# Substitutions in an antibody Fv against ribosomal protein bS6

The target is small ribosomal subunit protein bS6 from an Omnitrophica bacterium: MKKYEGMFIIKADLAKEGLEKTATQVQDIIKKQDGSLDNIKEWGKQKLAYPIKKHKEGVYYLIDFHIDTTAIAKIRRSFSLNESILRVLITEQA

The starting design is an antibody Fv, VH then VL, with each chain numbered sequentially from its first residue: VH: EVQLVQSGGDLVQPGGSLRLSCAVSGFTVSKSLMTWVRQAPGRGLEWVSLISDLGDIEYADSVKGRFTISRDNSKNTLYLQMNSLRVEDTAVYYCARMLQIGIDKPPIDYWGQGTLVTVSS VL: DIQMTQSPSALSASVGDRVTITCQASQDISSYLNWYQQKPGKAPKLLIYDASKLQTGVPSRFSGGGSGTDFTFTISSLQPEDIATYYCHQTRVTPFTFGQGTKVELK

The two are predicted to dock like this:
Amino acid sequence: MKKYEGMFIIKADLAKEGLEKTATQVQDIIKKQDGSLDNIKEWGKQKLAYPIKKHKEGVYYLIDFHIDTTAIAKIRRSFSLNESILRVLITEQA
Amino acid sequence: EVQLVQSGGDLVQPGGSLRLSCAVSGFTVSKSLMTWVRQAPGRGLEWVSLISDLGDIEYADSVKGRFTISRDNSKNTLYLQMNSLRVEDTAVYYCARMLQIGIDKPPIDYWGQGTLVTVSS
Amino acid sequence: DIQMTQSPSALSASVGDRVTITCQASQDISSYLNWYQQKPGKAPKLLIYDASKLQTGVPSRFSGGGSGTDFTFTISSLQPEDIATYYCHQTRVTPFTFGQGTKVELK
């Protein structure tokens, strides 16, 4: 098990319920691969540095978690299938 | 070792075309935020274009419609196709990587050596 | 577009002097401000990112500060190898704009 930080950028044009559903889905994907969630930060809606899939804004979610390194490829694939997620940046931490 | 090796600079006439290449080793172009920055002789730096790991593309207004950023993932190479060149496009062109680890608004952490494009009438 | 204005455009200083360069953004850019050093005939080199964070391998005499619209870059004790032009750079939003540069020369 190693420590990771995930930055998730979610479509800003979702209703509140859609944002909450997407945030829950992210957490559930990590838990399904036996990951543990250490910290969750909601940074809220922010302007993107450059448009992603023509969206100029996104809702930022930072999640610290521990997971087996072999599961990283699987969770990246699961996140990529979610149309509400604009971008995922996963970084291994010390 | 990270290297960005540039080629394709030349002297061209106004209205001409040129393709710049940036061959990359030490990281994967298709998984990176890549950018072009230019510097006219004796002048400051000007951002030109970017292409993200997701394929999102942006251009500076000064080059929009004339320049095309692209990549060839099998060759790990970044390109800048420059059409309808103008005298004011004369500059040293740098290809570069913007560091994306944990940061969505990243600095430029690796630069190519630069290649000179001269557009003269 | 966000304009970046550096001051001064040039300066001369002696070895050991404290050098300060300022950079002002036309809009709030939070901390998304970077500093680069460029020596003649060379590509720029990243020194400071996120306003104040020192890039790996960069000497500790270099530092940065500020947030919002007003930023500073400092060389605590100028060395002969610090002769270069220094640029600030915003990455809050495209087009990613640079300051006009500050040329630092030895006296």

Every structure and every outcome below is computed by a model; none has been measured in an experiment.

1. Tag the variant carrying VH L33S and VL F96Y, built on the starting design, with one of: better, worse, tie. Worse, by a wide predicted margin. In the starting design, L33 in CDR-H1 rests against target Y50, and F96 in CDR-L3 rests against target A49. Both substitutions add polarity where the binder had a purely hydrophobic side chain, which may weaken those contacts. The model doesn't settle on a reliable placement for the variant, however, so the new contacts can't be read, and the pair can't be separated. The starting design remains the running best.

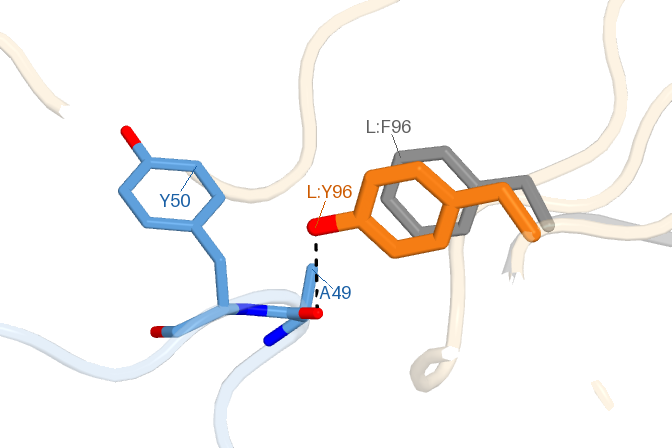
Close-up of VL F96Y, with the old side chain in gray, the new one in orange and target residues A49 and Y50 in blue. Only one of the repeated predictions is pictured each time, with dashes for its possible hydrogen bonds; some don't hold up in repeat predictions, and the text doesn't count them.

2. Assume VH P106Y were introduced into the starting design. Is binding to the target predicted to drop? No, it's predicted to rise, and by a large amount. P106 sits in CDR-H3 and has no lasting contact with the target. Y106 lies against target A49 and Y50, probably because its large aromatic side chain offers a surface that proline lacks. The rest of the loop shifts too: I103 gains contacts with target M7, I9 and Y60, while K105 loses its hydrogen bond to the backbone of target K47. P106Y is carried forward, and this variant becomes the running best.

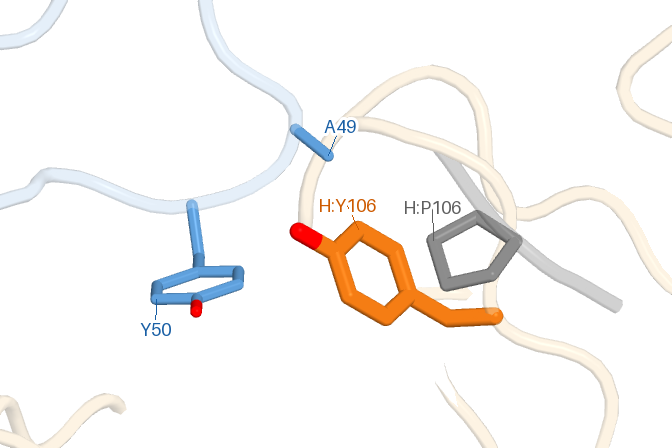
Close-up of VH P106Y, with target residues A49 and Y50.

3. How would you describe the impact of VH L99E on binding? Negligible, most likely: the prediction puts it level with the running best. L99 is in CDR-H3 but has no lasting contact with the target, and neither does E99. Swapping a hydrophobic side chain for a charged one probably matters little here because the position doesn't take part in the interface. The substitution is not kept.

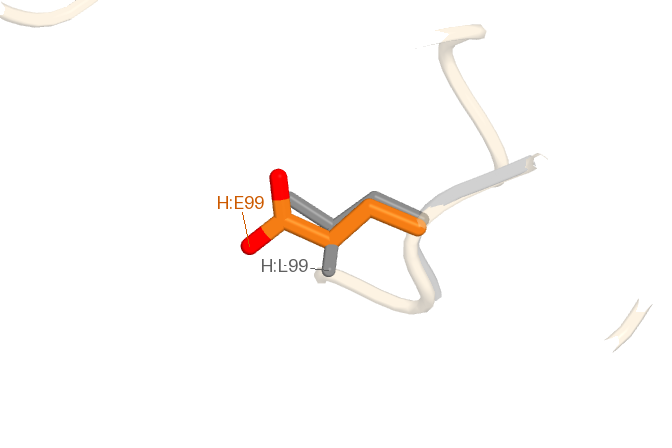
Close-up of VH L99E, where no target residue is close enough to be drawn.

4. For the VL V93L variant, indicate the direction of any change in binding to the target. No directional change is predicted. V93, in CDR-L3, lies against target K47, and L93 does the same. Both side chains are hydrophobic and similar in size, which is a likely reason for the tie. The running best keeps V93.

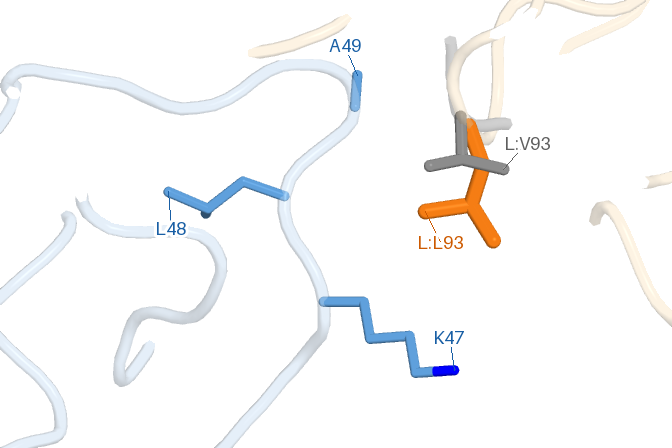
Close-up of VL V93L, with target residues K47, L48 and A49.

5. Tag the VH D56V variant with one of: better, worse, tie. Worse, according to the model. In the running best, D56 of CDR-H2 touches target Y50 and I52, and its side chain hydrogen-bonds to the backbone of target K53. V56 still touches Y50 but loses the rest. Valine's side chain can't form hydrogen bonds, so the lost bond to K53 is a plausible cause. Nearby, L54 picks up contacts with target I52 and R87, which evidently don't compensate. D56 stays.

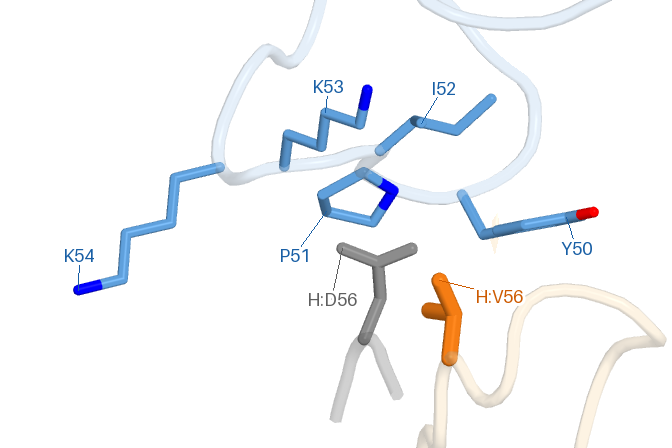
Close-up of VH D56V, with target residues Y50, P51, I52, K53 and K54.

6. Assume VH L54N and VL R92E were introduced together. Is binding to the target predicted to drop? Yes, it's predicted to drop. L54, in CDR-H2, has only marginal contact with target I52, L86 and R87, and N54 is just as marginal against I52 and K53. The clearer change is in CDR-L3, where R92 contacts target K47 and its side chain hydrogen-bonds to that residue's backbone. E92 has neither interaction. Reversing the charge may be what disrupts them, but the two substitutions were made together, so the blame can't be assigned. Neither is kept.

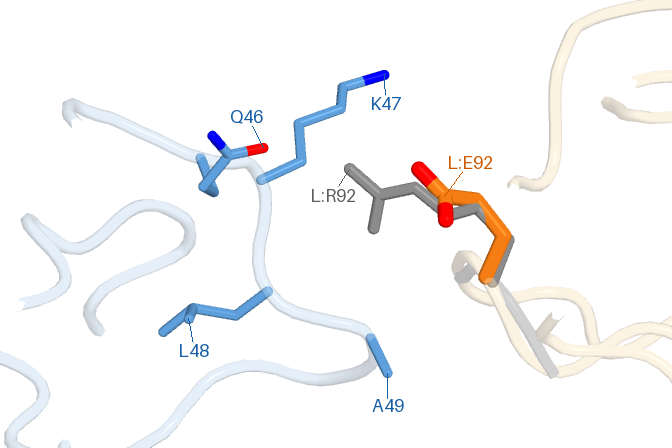
Close-up of VL R92E, with target residues Q46, K47, L48 and A49.

7. How would you describe the impact of VH Y106I plus VL V93P on binding? Strongly negative, most likely. I106 still touches target Y50 but no longer reaches A49, perhaps because isoleucine is smaller than tyrosine and has no aromatic ring. In CDR-L3, P93 gives up the contact with target K47 and only grazes L48 and A49. Either change could contribute, and this variant doesn't say how much each one costs. The running best keeps Y106 and V93.

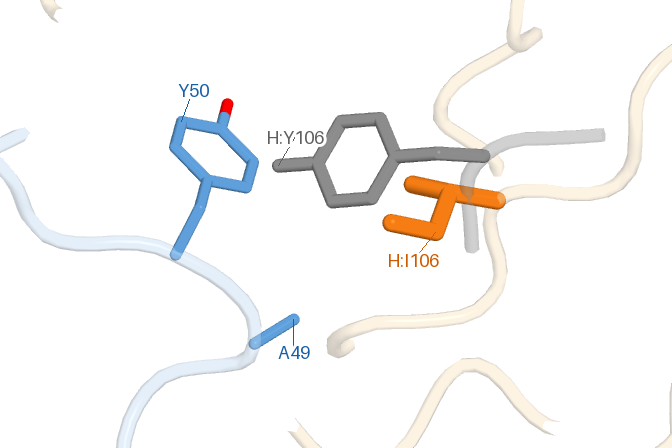
Close-up of VH Y106I, with target residues A49 and Y50.

8. For the variant with VH L50R and VH L54M, indicate the direction of any change in binding to the target. Downward: binding is predicted to deteriorate badly. Both residues are in CDR-H2. L50 rests against target Y50, while L54 has only light contact with I52, L86 and R87. The model finds no dependable placement for this variant, so its contacts explain little. Putting a positive charge where a hydrophobic residue meets Y50 is one possible cause, though the pair alone can't show it. Both leucines stay.

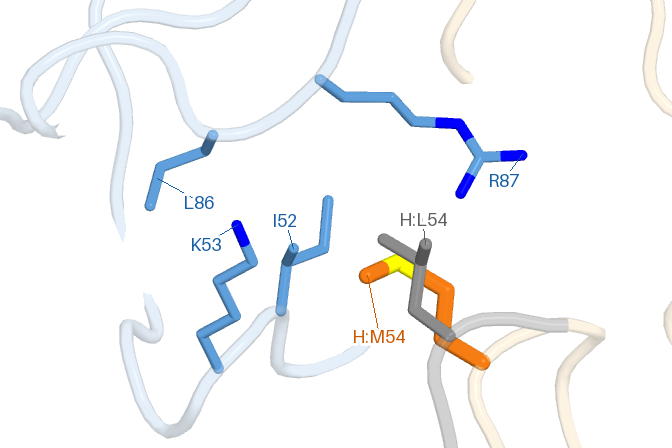
Close-up of VH L54M, with target residues I52, K53, L86 and R87.

9. Tag the variant carrying VH L33T and VH D53N with one of: better, worse, tie. Worse, the model predicts. L33, in CDR-H1, sits firmly against target Y50, whereas T33 makes only slight contact. D53, in CDR-H2, forms a salt bridge with target R87. Asparagine has no charge, so N53 can't form one, and that is a likely part of the loss. I103 and Y106 gain hydrogen bonds to R87, but Q100 loses its own. The two substitutions aren't separated, and neither is carried forward.

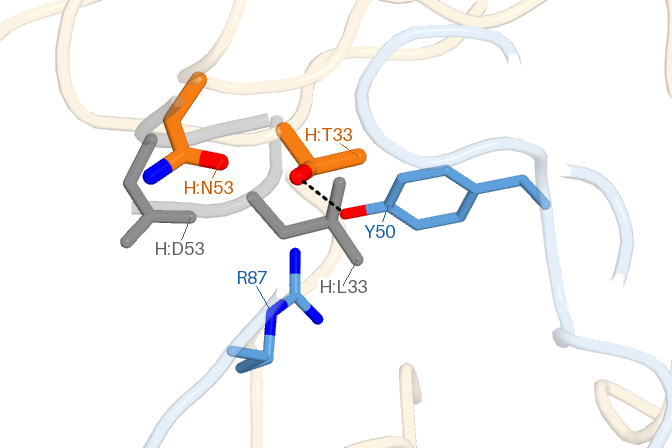
Close-up of VH L33T and D53N, with target residues Y50 and R87.

10. Assume VH L50W were introduced. Is binding to the target predicted to drop? Yes, and by a lot. W50 still lies against target Y50, so the direct contact survives. What disappears is elsewhere: Y106 comes away from target A49, and VL R92 comes away from target K47. Tryptophan is much larger than leucine, and the extra bulk may push neighboring parts of the binder out of place. L50 stays in the running best.

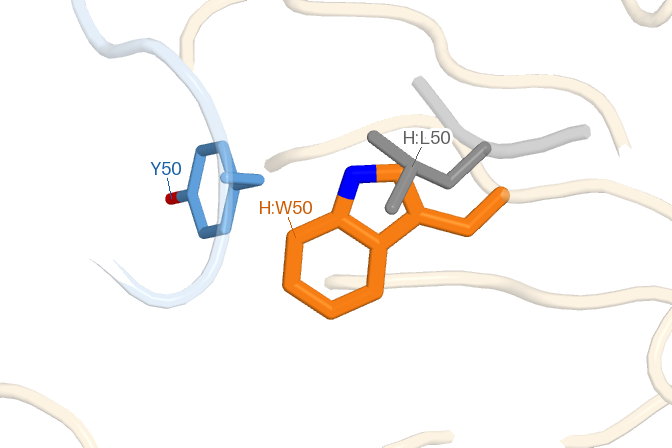
Close-up of VH L50W, with target residue Y50.

11. How would you describe the impact of VL F96V on binding? Strongly negative, most likely. F96, in CDR-L3, rests against target A49, and V96 has no lasting contact with the target at all. Valine is smaller and not aromatic, which probably explains why it doesn't fill the same space. VL R92 also loses its contact with target K47, and VH D56 moves from Y50 to P51. The running best keeps F96.

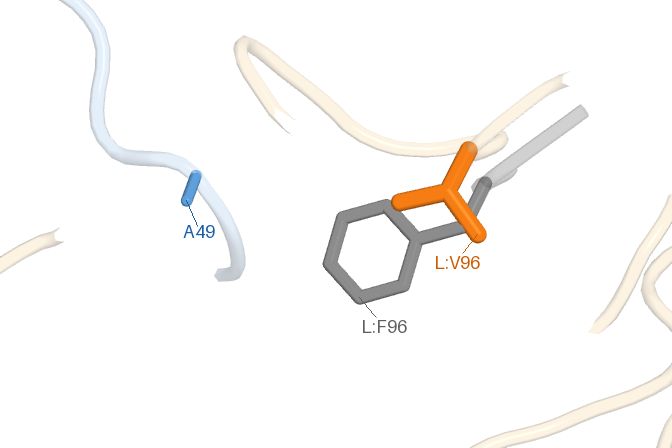
Close-up of VL F96V, with target residue A49.

12. For the VH E58W variant, indicate the direction of any change in binding to the target. Downward: binding is predicted to deteriorate sharply. E58, at the CDR-H2 end of the interface, lies against target P51. W58 makes only faint contact there, and the neighboring D56 loses its contact with target Y50. The much larger side chain may fit poorly in this spot. E58 stays.

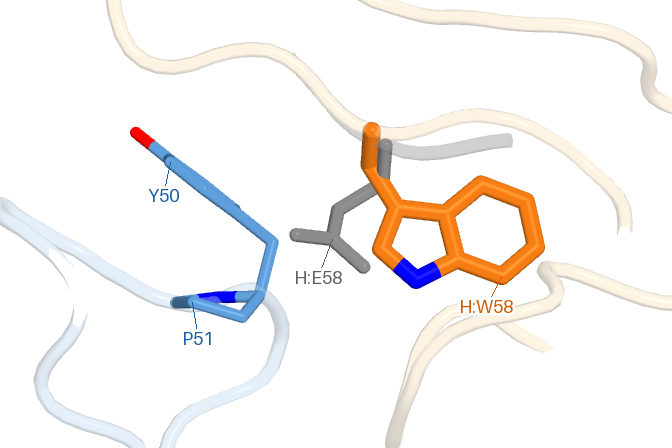
Close-up of VH E58W, with target residues Y50 and P51.

13. Tag the variant carrying VH P107V and VL T91S with one of: better, worse, tie. Better, in the model's estimate. Neither site explains this directly: position 107 in CDR-H3 has no lasting target contact before or after, and position 91 in CDR-L3 only brushes target A49 in both cases. The differences lie elsewhere. VH L54 now contacts target R87, Q100 gains a hydrogen bond to Y60, and I103 trades M7 and I9 for W43. The contacts don't show which substitution is responsible. Both are carried forward, giving a new running best.

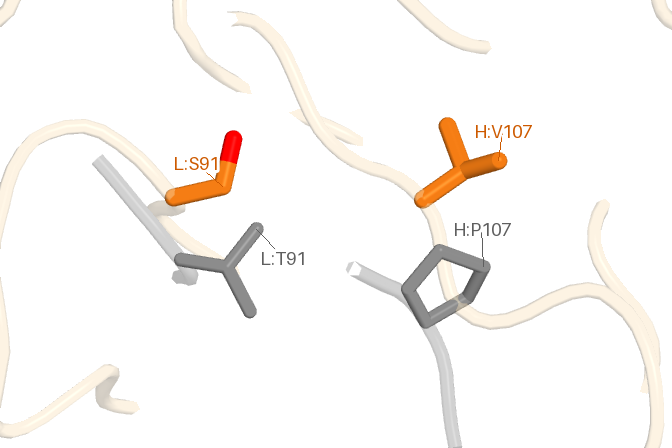
Close-up of VL T91S and VH P107V, where no target residue is close enough to be drawn.

14. Assume VH G102N and VH I103V were introduced together. Is binding to the target predicted to drop? Yes, it's predicted to drop. Both are in CDR-H3. N102 gains a firmer contact with target M7, and V103 touches M7, I9, Y60, R87 and L89 in place of the W43, Y60 and L62 met by I103. Yet Q100 loses its hydrogen bonds to Y60 and R87, and the backbone of D104 loses its own to Y60. More hydrophobic contact apparently doesn't make up for those lost polar ones. The pair isn't separated, and neither is kept.

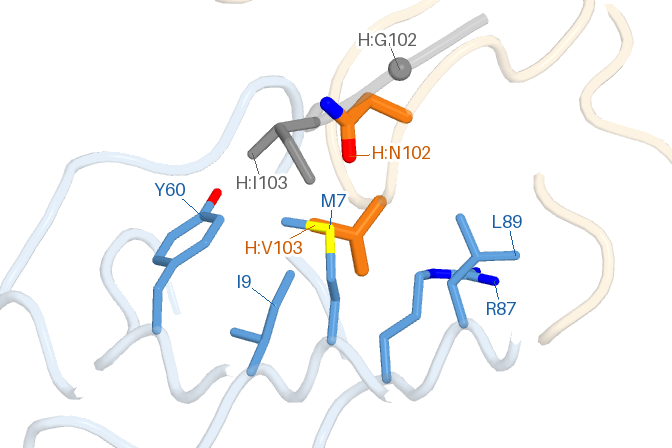
Close-up of VH I103V and G102N, with the old binder laid onto the new pose and target residues M7, I9, Y60, R87 and L89.

15. How would you describe the impact of VL V93I on binding? Negligible, most likely. V93 has only light contact with target K47, L48 and A49 in the current running best, and I93 is similar, touching L48 and A49. Isoleucine is hydrophobic like valine and only slightly larger, which fits a predicted tie. VL R92 loses its contact with K47 without a visible penalty. V93 stays.

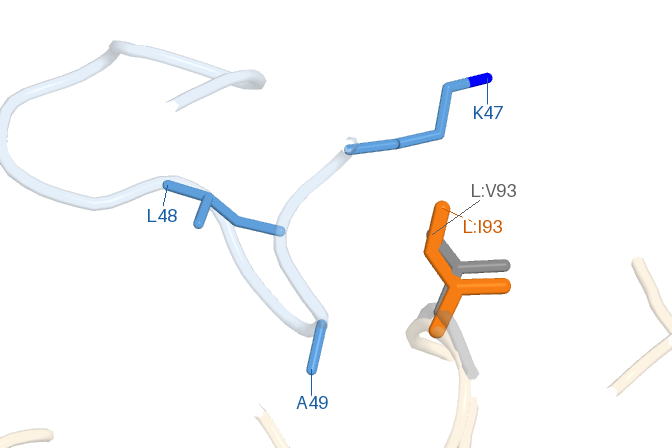
Close-up of VL V93I, with target residues K47, L48 and A49.

16. For the variant with VH S52L and VH D104T, indicate the direction of any change in binding to the target. Downward: binding is predicted to deteriorate greatly. S52, in CDR-H2, rests against target Y50. D104, in CDR-H3, is far busier: it touches L48, A49 and Y60, and its side chain hydrogen-bonds to Y60 and to the backbone of A49. Threonine lacks aspartate's charge, which may weaken that network. The model gives no trustworthy placement, though, so the new contacts are unknown and the pair stays unresolved. Neither is kept.

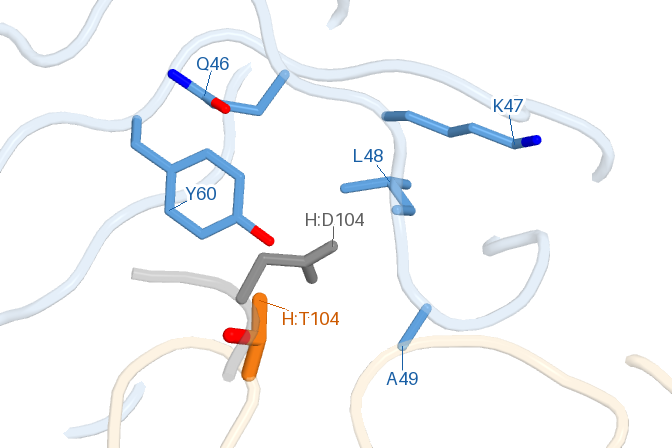
Close-up of VH D104T, with target residues Q46, K47, L48, A49 and Y60.

17. Tag the VH L50R variant, this time without a second substitution, with one of: better, worse, tie. Worse, again by a wide predicted margin. R50 still touches target Y50, but L54 loses R87, E58 loses P51, and Q100 loses its hydrogen bond to Y60. A larger, charged side chain in place of leucine probably disturbs the surrounding arrangement. L50 stays.

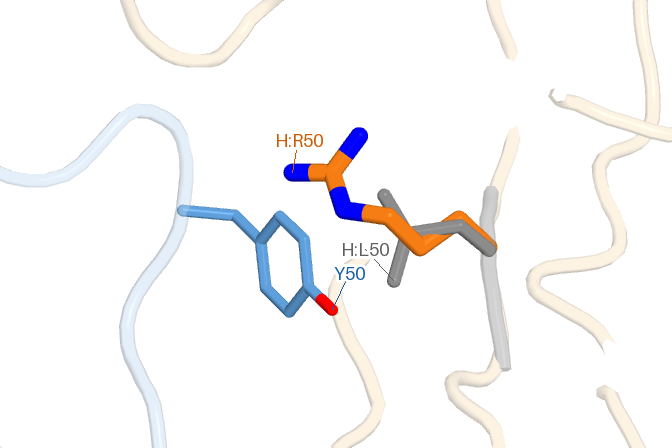
Close-up of VH L50R, with the old binder laid onto the new pose and target residue Y50.

The overall best is therefore the variant from paragraph 13, which carries VH P106Y, VH P107V and VL T91S and is predicted to bind far better than the starting design: VH: EVQLVQSGGDLVQPGGSLRLSCAVSGFTVSKSLMTWVRQAPGRGLEWVSLISDLGDIEYADSVKGRFTISRDNSKNTLYLQMNSLRVEDTAVYYCARMLQIGIDKYVIDYWGQGTLVTVSS VL: DIQMTQSPSALSASVGDRVTITCQASQDISSYLNWYQQKPGKAPKLLIYDASKLQTGVPSRFSGGGSGTDFTFTISSLQPEDIATYYCHQSRVTPFTFGQGTKVELK

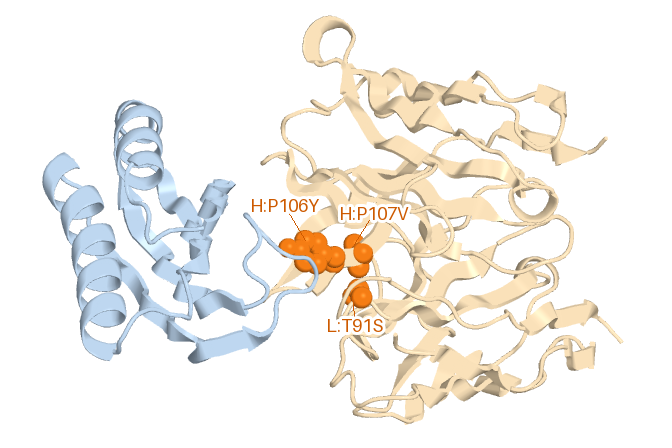
The whole final complex, with the target in pale blue, the binder in pale orange and the side chains that differ from the starting design as orange spheres.

What does this target want from a binder? The predictions favor a hydrophobic and aromatic surface around target A49 and Y50. VH 106 should be tyrosine, which gave a large predicted gain over proline. VL 96 should be phenylalanine, since valine alone costs a lot. VH 50 should stay leucine: tryptophan and arginine each fail alone, even though both still touch Y50. Leucine at VH 33 also looks favorable, but it was only changed alongside other residues.

Around that surface, the predictions favor well-placed polar groups. VH D56 earns its place with a hydrogen bond to the backbone of K53. VH D53, paired with R87, VH D104, bonded to Y60 and A49, and VL R92, bonded to the backbone of K47, probably matter too, though each was tested only in a pair. VH E58 beside P51 shouldn't become tryptophan.

Some positions are forgiving. VH 99 accepts a charge, and VL 93 accepts leucine or isoleucine; proline there is doubtful, having been tried only with Y106I. The gain from P107V and T91S is best treated as belonging to the pair. Above all, avoid judging a substitution by its own contact alone: at VH 50, the contact survives while its neighbors lose theirs.